Side-chain swaps in a minibinder against a Methylobacterium DUF6894 domain-containing protein

Target sequence: MRLMARYFFDVHDSQVTTLDEYGAECADRAAVADEALRVLCEIAGDWPQRHLHHGLRVTVRDGSGHIVHAASIQLSAQWLDEDRPATTPSTRTSGIAA

Starting binder: QEEIRRFRRLLYRLNLAYLKSRVEYLMKYGKPSKDEADEIEYLYMKLKEFLKHVDEESKEEIKKYIKMLEKLLEEIEDEEEKKKKKKKQ

Co-folded model of the target and the binder:
Amino acid sequence: MRLMARYFFDVHDSQVTTLDEYGAECADRAAVADEALRVLCEIAGDWPQRHLHHGLRVTVRDGSGHIVHAASIQLSAQWLDEDRPATTPSTRTSGIAA
Amino acid sequence: QEEIRRFRRLLYRLNLAYLKSRVEYLMKYGKPSKDEADEIEYLYMKLKEFLKHVDEESKEEIKKYIKMLEKLLEEIEDEEEKKKKKKKQ
């Protein structure tokens, strides 16, 4: 018979910490780690642009209040062709040599 | 299946708690900007979505956060209207 234990998944961004007041029961450490990653992916995936270049972190507390696990997600993206000149007619006032 | 149901309840509660924390941050420290307006709009849509799925006691709490967001939107619109009047004089 496997015993479930309760863990609390606190969410941190650079500005706020959200404490998990209710927690969730997990069967083992692998389930704890999976839940932490899924929480991060859920929040970041709802609005990737909001979390671009800003990290999210989850810390997991056990029933005694000790932090026993942590996970984080960091998104980054950039255009690699910003050096290329743009070509637009309106930029040069077409038809006029000035 | 029971594990999936417990997982979805956790994500649901944590997501809602995080959204509330973001509203509170914006009320305390928010400044008019495009980024803030975009976040307010997002939070508004998400909290309205949560209203459809929570019990009656939770609905009253979520409505409080929605009212906070409506106030923030009004402040942004008022600042934009003031800028238009200054430019038009």
């Amino acid at each position: 018979m496997r015993l479930m234990a309760r863990y609390f998944f606190d969410v941190h961004d650079s500005q706020v910490t959200t404490l998990d007041e209710y927690g969730a029961e997990c069967a083992d450490r692998a389930a704890v780690a999976d839940e932490a990653l899924r929480v991060l992916c859920e929040i970041a995936g709802d609005w990737p642009q909001r979390h671009l270049h800003h990290g999210l972190r989850v810390t997991v507390r056990d029933g005694s209040g000790h932090i026993v696990h942590a996970a984080s997600i960091q998104l980054s993206a950039q255009w690699l062709d910003e050096d290329r000149p743009a070509t637009t007619p309106s930029t040069r006032t077409s038809g006029i040599a000035a | 299946q029971e594990e999936i149901r417990r997982f979805r309840r956790l994500l649901y509660r944590l997501n809602l708690a995080y959204l509330k924390s973001r509203v509170e941050y914006l009320m305390k420290y928010g400044k008019p900007s495009k980024d803030e307006a975009d976040e307010i709009e997002y939070l508004y849509m998400k909290l309205k979505e949560f209203l459809k799925h929570v019990d009656e006691e939770s609905k009253e709490e979520i409505k409080k956060y929605i009212k906070m967001l409506e106030k923030l939107l009004e402040e942004i619109e008022d600042e934009e209207e003031k800028k238009k009047k200054k430019k038009k004089q």

Binder helix 1 lay across the target's strand residues F9, V11 and A24, its loop residues from D13 to G23, and a helical face where hydrophobic V39 and I43 sat among charged E35, R38, E42 and D46. Binder helix 2 met target D46, W47 and R50. All structures and binding effects here were computed, and none is an experimental finding. Swaps always name binder residues.

1. Introduced into the starting design, F7->I + A17->Y produced a large predicted loss in binding. In helix 1, F7 had rested against target E35, while A17 only grazed target T18. The design could not be placed reliably, so crowding of the target loop by tyrosine was only one possible cause.

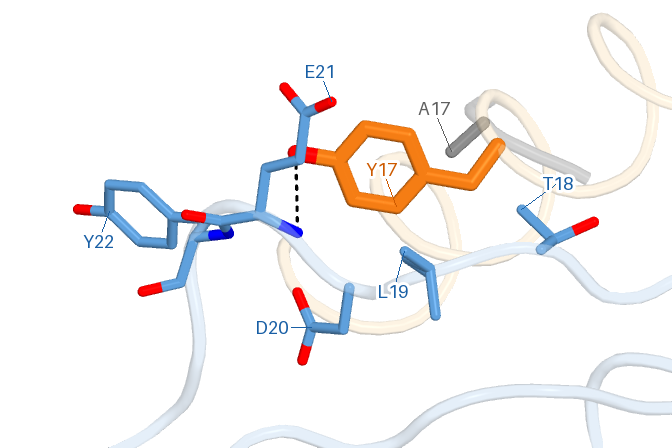
A17->Y near target T18, L19 and D20, with the old side chain gray, the new one orange and target residues blue. Here and below, any dashes link polar atoms that lie close in one sampled model; the text goes by what most predictions agree on, which may be fewer bonds.

2. Once L11->A + Y18->R was introduced, predicted binding was neither tighter nor weaker. In helix 1, alanine kept leucine's contact with target E42 but lost R38 and V39. Y18 had nestled among target V11, D13, I43, H51 and L56, hydrogen bonding to D13, whereas arginine touched only I43. Binder L10 picked up target V39, but the contacts hardly explained such tolerance. The starting design remained the running best.

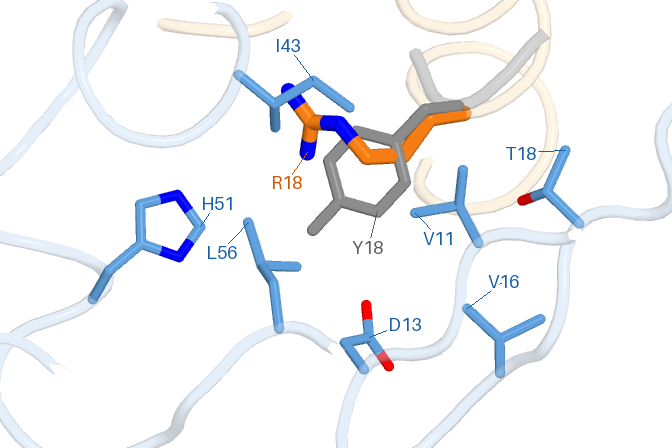
Y18->R among target V11, D13, I43, H51 and L56.

3. The binder was changed by E39->A + K46->M in helix 2, and modelled binding was impaired. The new side chains still touched target W47 and D46 respectively, but the salt bridges from binder E39 to target R50 and binder K46 to target D46 were gone. Binder Y25 also lost its hydrogen bond to target Q15. Added packing elsewhere apparently could not replace these polar links.

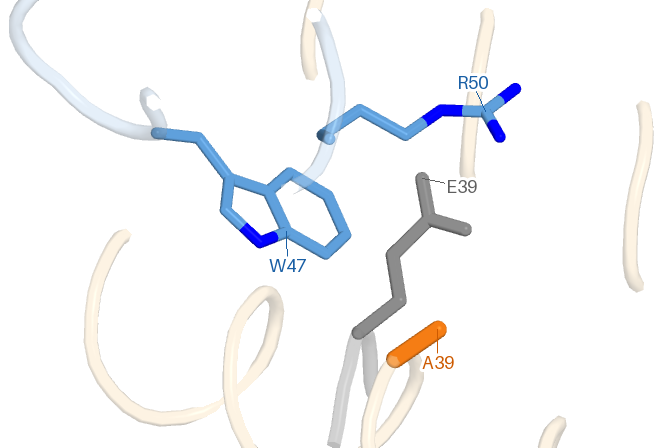
E39->A beside target W47 and R50.

4. L11->D + L14->E produced a large loss in predicted binding and left no dependable model of the complex. Both leucines had covered target V39, with L11 also near target E42 and L14 against target D20. Carboxylates were probably ill suited to a hydrophobic patch flanked by acids.

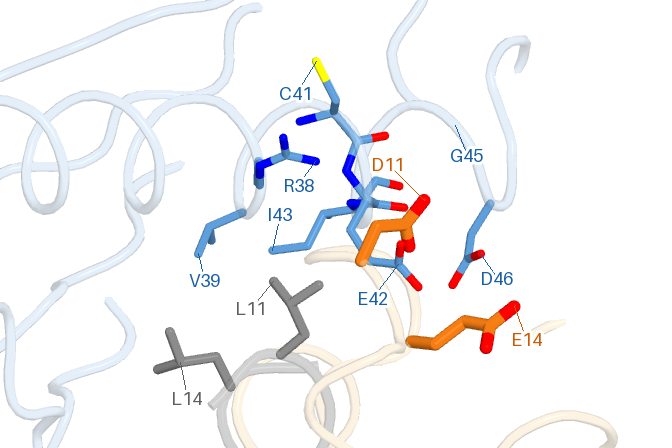
L11->D + L14->E, laid onto the earlier pose, near target R38, V39, E42 and I43.

5. With D35->E + Y42->N in helix 2, the design became a tighter predicted binder and the new running best. Binder position 35 had no lasting target contact before or after, and asparagine lay against target W47 as tyrosine had. Binder K46 added packing to its bridge with target D46, while binder L11 lost target E42. These small shifts did not explain the gain or single out either swap.

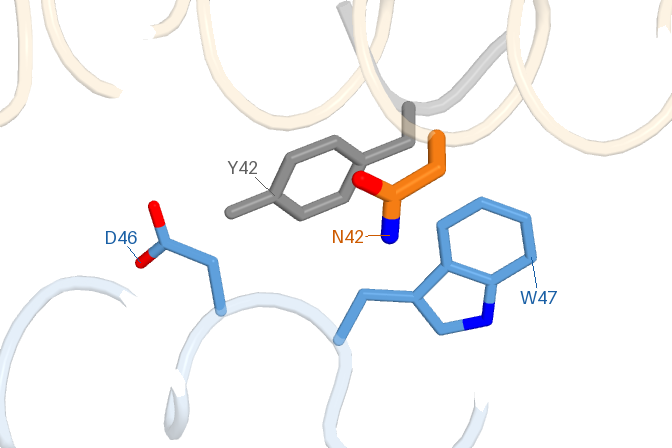
Y42->N beside target D46 and W47.

6. The running best was changed by R13->M + K46->V, and computed binding was severely impaired, with no trustworthy placement. Binder R13 had bridged to target D20, leaned on target Y22 and hydrogen bonded to the target G23 backbone. Binder K46 had paired with target D46. Neither hydrophobic replacement could make those polar bonds, which plausibly accounted for the loss.

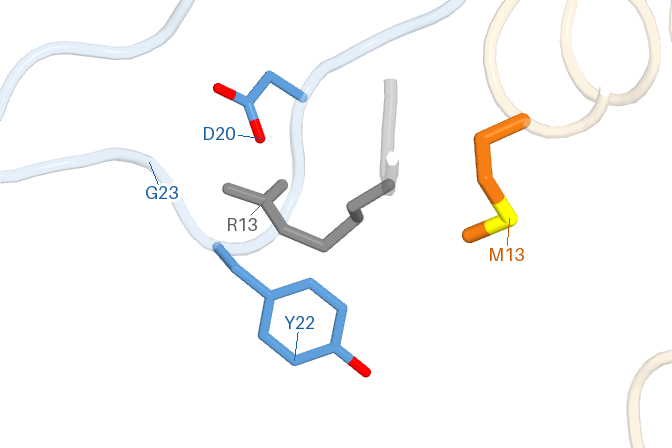
R13->M, laid onto the earlier pose, near target D20, Y22 and G23.

7. Introduced into the running best, L14->F + E39->K caused a large predicted loss, and the binder's position became uncertain. Phenylalanine added bulk where leucine had fitted against target D20 and V39. Lysine put a positive charge where glutamate had paired with target R50. Either could have been responsible.

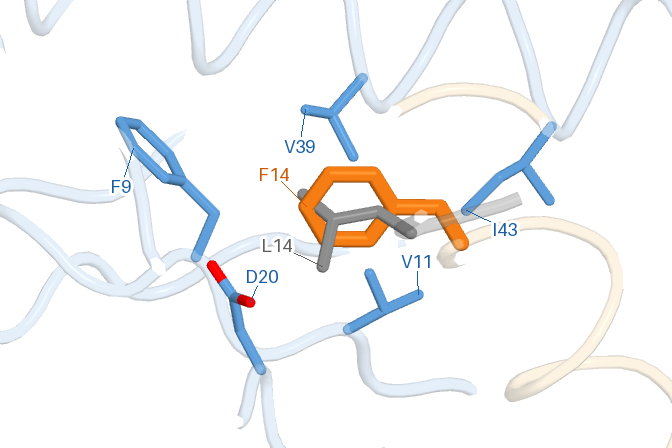
L14->F among target F9, V11, D20, V39 and I43.

8. Once L14->R + Y25->K was introduced, the design was predicted to be a much weaker binder, without a reliable docking. Arginine brought a long, charged side chain to leucine's site by target V39, and lysine removed the helix 1 ring that had rested on target Q15. Burying a charge was a likely cost, though it was not tested alone.

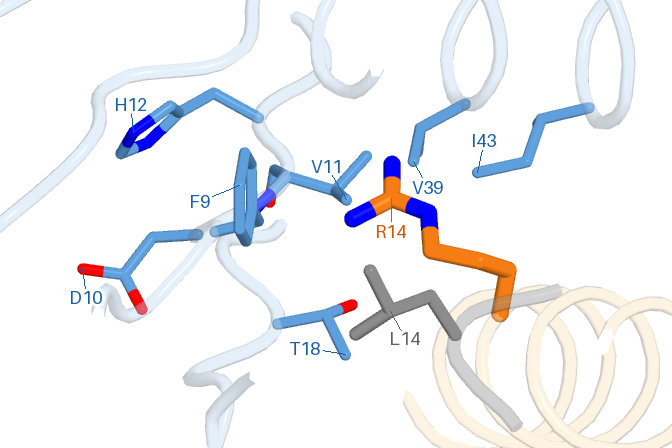
L14->R, laid onto the earlier pose, near target F9, V11, V39 and I43.

9. The swaps S21->Y + N42->A impaired predicted binding. In helix 1, serine's hydrogen bond to target T18 gave way to a ring lying against target T17 and T18. Alanine still touched target W47. The lost hydrogen bond was the more visible cost, but the alanine may also have contributed.

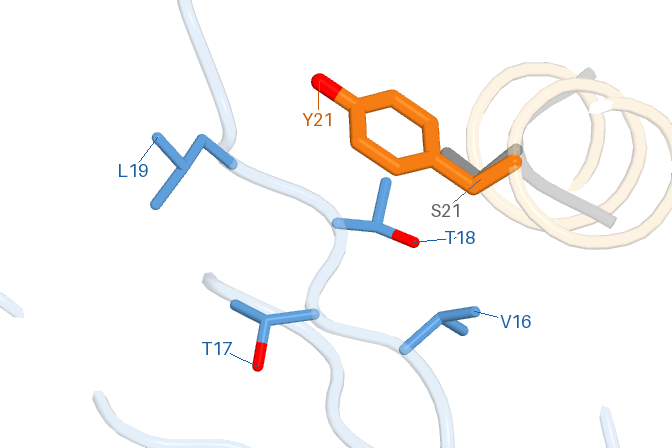
S21->Y beside target V16, T17, T18 and L19.

10. L14->F + A17->V produced a large loss in modelled binding, despite new contacts. Phenylalanine kept target D20 and V39, reached target F9 and made a backbone hydrogen bond with target E42, while valine settled against target T18. However, binder F7 lost target E35, and binder L10 lost target F9 and A24. The added bulk seemed to displace the start of helix 1.

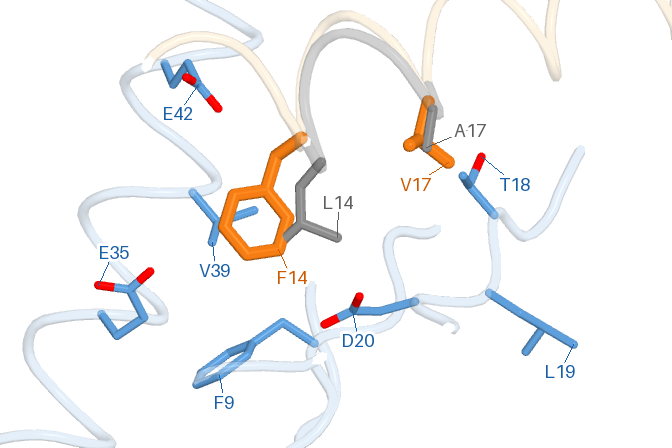
L14->F + A17->V near target F9, T18, D20, V39 and E42.

11. With F7->Y + L10->I, the design was expected to bind about as well as the running best and was not kept. Tyrosine only brushed target E35, where phenylalanine had sat firmly. Isoleucine retained leucine's contacts with target A24 and E35 but missed F9. This end of helix 1 apparently tolerated conservative changes.

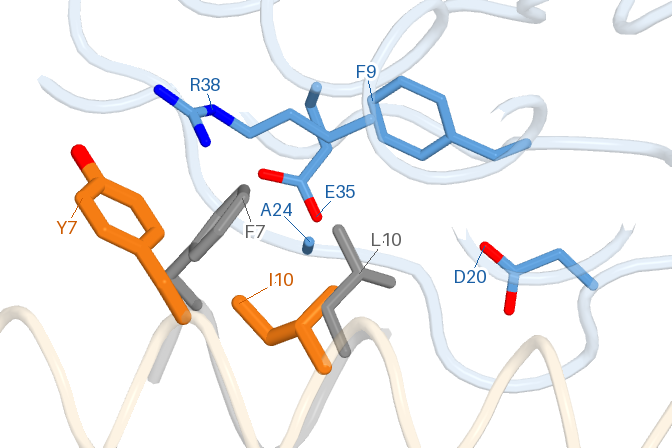
F7->Y + L10->I near target F9, A24, E35 and R38.

12. The binder was changed by F7->H + D38->S, with no net effect on predicted binding, so the running best stood. Histidine replaced packing against target E35 with a hydrogen bond, and in helix 2 serine touched target W47 as aspartate had. Binder L10 lost target F9, evidently at little net cost.

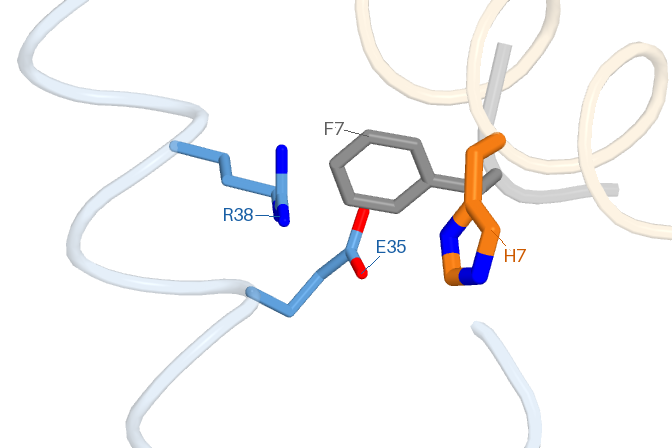
F7->H beside target E35 and R38.

13. Introduced into the running best, L14->F + E39->T produced a large computed loss in binding and no credible complex. Threonine could not reproduce glutamate's salt bridge to target R50, so trouble here did not require a charge reversal. Phenylalanine again enlarged the side chain facing target D20 and V39, leaving the two effects entangled.

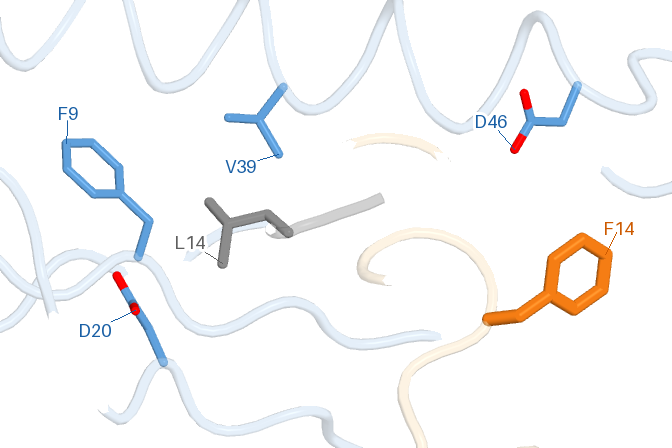
L14->F, laid onto the earlier pose, near target F9, D20, V39 and D46.

14. Once N15->Y + L19->Q was introduced in helix 1, predicted binding became much weaker. Tyrosine kept asparagine's hydrogen bond to target D46 and lay against that residue, but gave up target E42 and I43. Glutamine, like leucine, scarcely reached target D46, and binder L10 lost target F9. The ring may have fitted poorly, although these changes seemed modest for so large a loss.

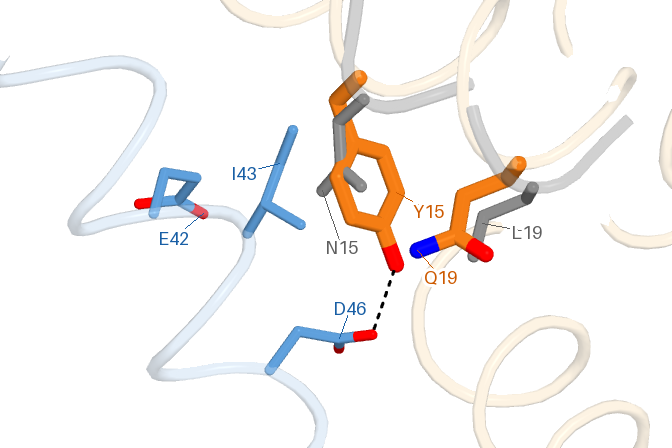
N15->Y + L19->Q near target E42, I43 and D46.

15. The running best was changed by L14->F + N15->Y, and modelled binding was impaired. Phenylalanine added target F9 to leucine's contacts, and tyrosine held target I43 and D46 but not E42. Binder F7 and L10 both lost target E35, and L10 lost target F9, again suggesting displacement by bulk. The contacts did not show why this pair fared less badly than either swap had with other partners.

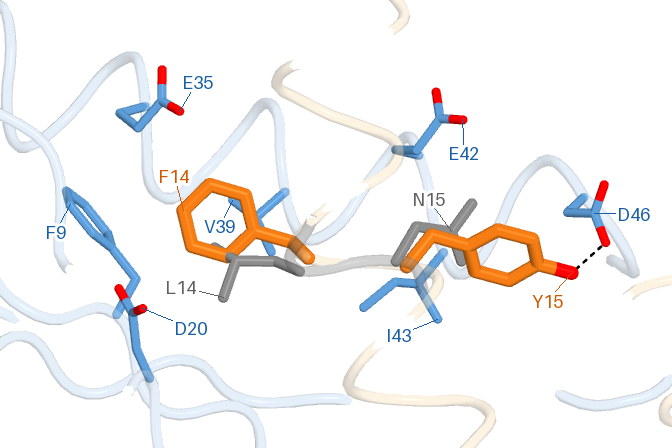
L14->F + N15->Y near target F9, E35, V39, I43 and D46.

16. L11->R + N15->R produced a predicted gain in binding and became the running best. Binder R11 kept leucine's contacts with target R38 and V39 and formed salt bridges to target E35 and E42, despite the like charge of R38. Binder R15 turned asparagine's hydrogen bond to target D46 into a salt bridge. Binder R6 gained a hydrogen bond to the target E25 backbone, and binder F7 reached target A24 and C26, though binder Y18 lost target V11. Together the arginines probably complemented the acidic helix, their long stems preserving packing.

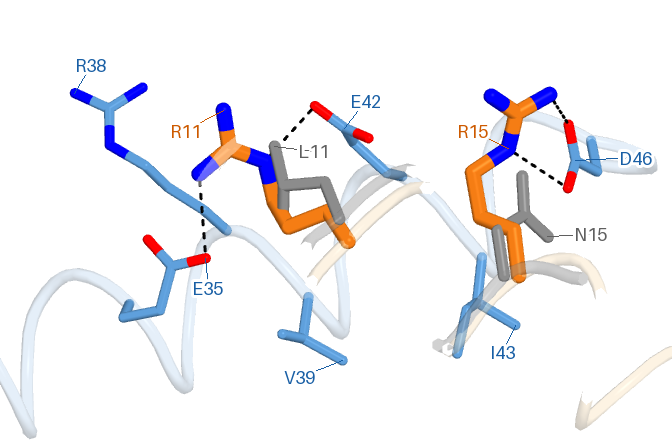
L11->R + N15->R along target E35, R38, V39, E42, I43 and D46.

17. With R11->E + R22->S, the design became a weaker predicted binder. Glutamate paired with target R38 but faced like charges at target E35 and E42 and lost V39. Further along helix 1, serine hydrogen bonded to target R50, giving up arginine's salt bridge to target D13 and hydrogen bond to target Q15. Relieving repulsion from the target's arginines apparently did not repay losing its acidic partners.

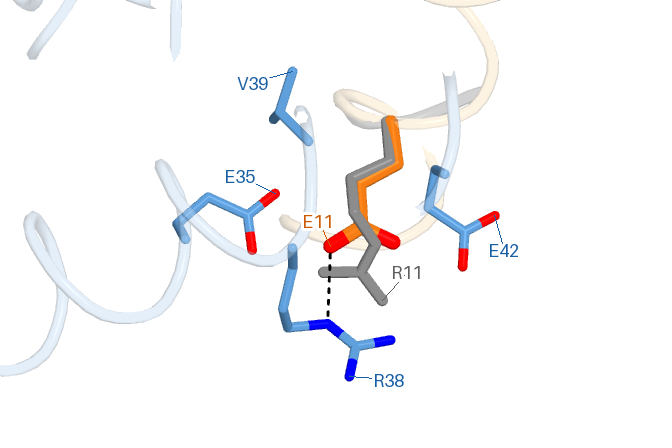
R11->E beside target E35, R38, V39 and E42.

The best overall was design 16, carrying L11->R + N15->R + D35->E + Y42->N. It had a confidently modelled interface and was predicted to bind far better than the start.

Final binder: QEEIRRFRRLRYRLRLAYLKSRVEYLMKYGKPSKEEADEIENLYMKLKEFLKHVDEESKEEIKKYIKMLEKLLEEIEDEEEKKKKKKKQ

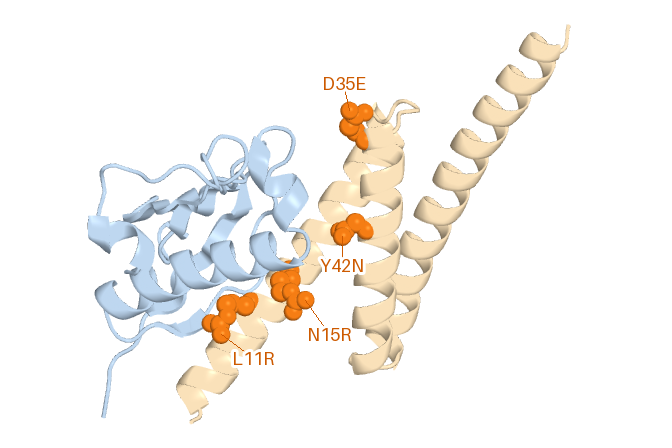
The final complex, with the target pale blue, the binder pale orange and side chains that differ from the start as orange spheres.

Because swaps came in pairs, preferences at single positions remained inferences. The predictions favored long, positive side chains at binder positions 11 and 15, facing target E35, E42 and D46, beside a leucine at binder position 14 covering target V39. They also favored keeping binder R13, S21 and R22 along the target's loops, and the helix 2 salt bridges from binder E39 to target R50 and binder K46 to target D46. Binder positions 7, 10 and 38 accepted modest changes, a smaller side chain could serve at 42, and even the well-connected Y18 was replaceable in one pairing. The changes to avoid, by these predictions, were charge or an aromatic ring at binder position 14, an acid at 11, tyrosine at 15 and extra bulk at 17 or 21.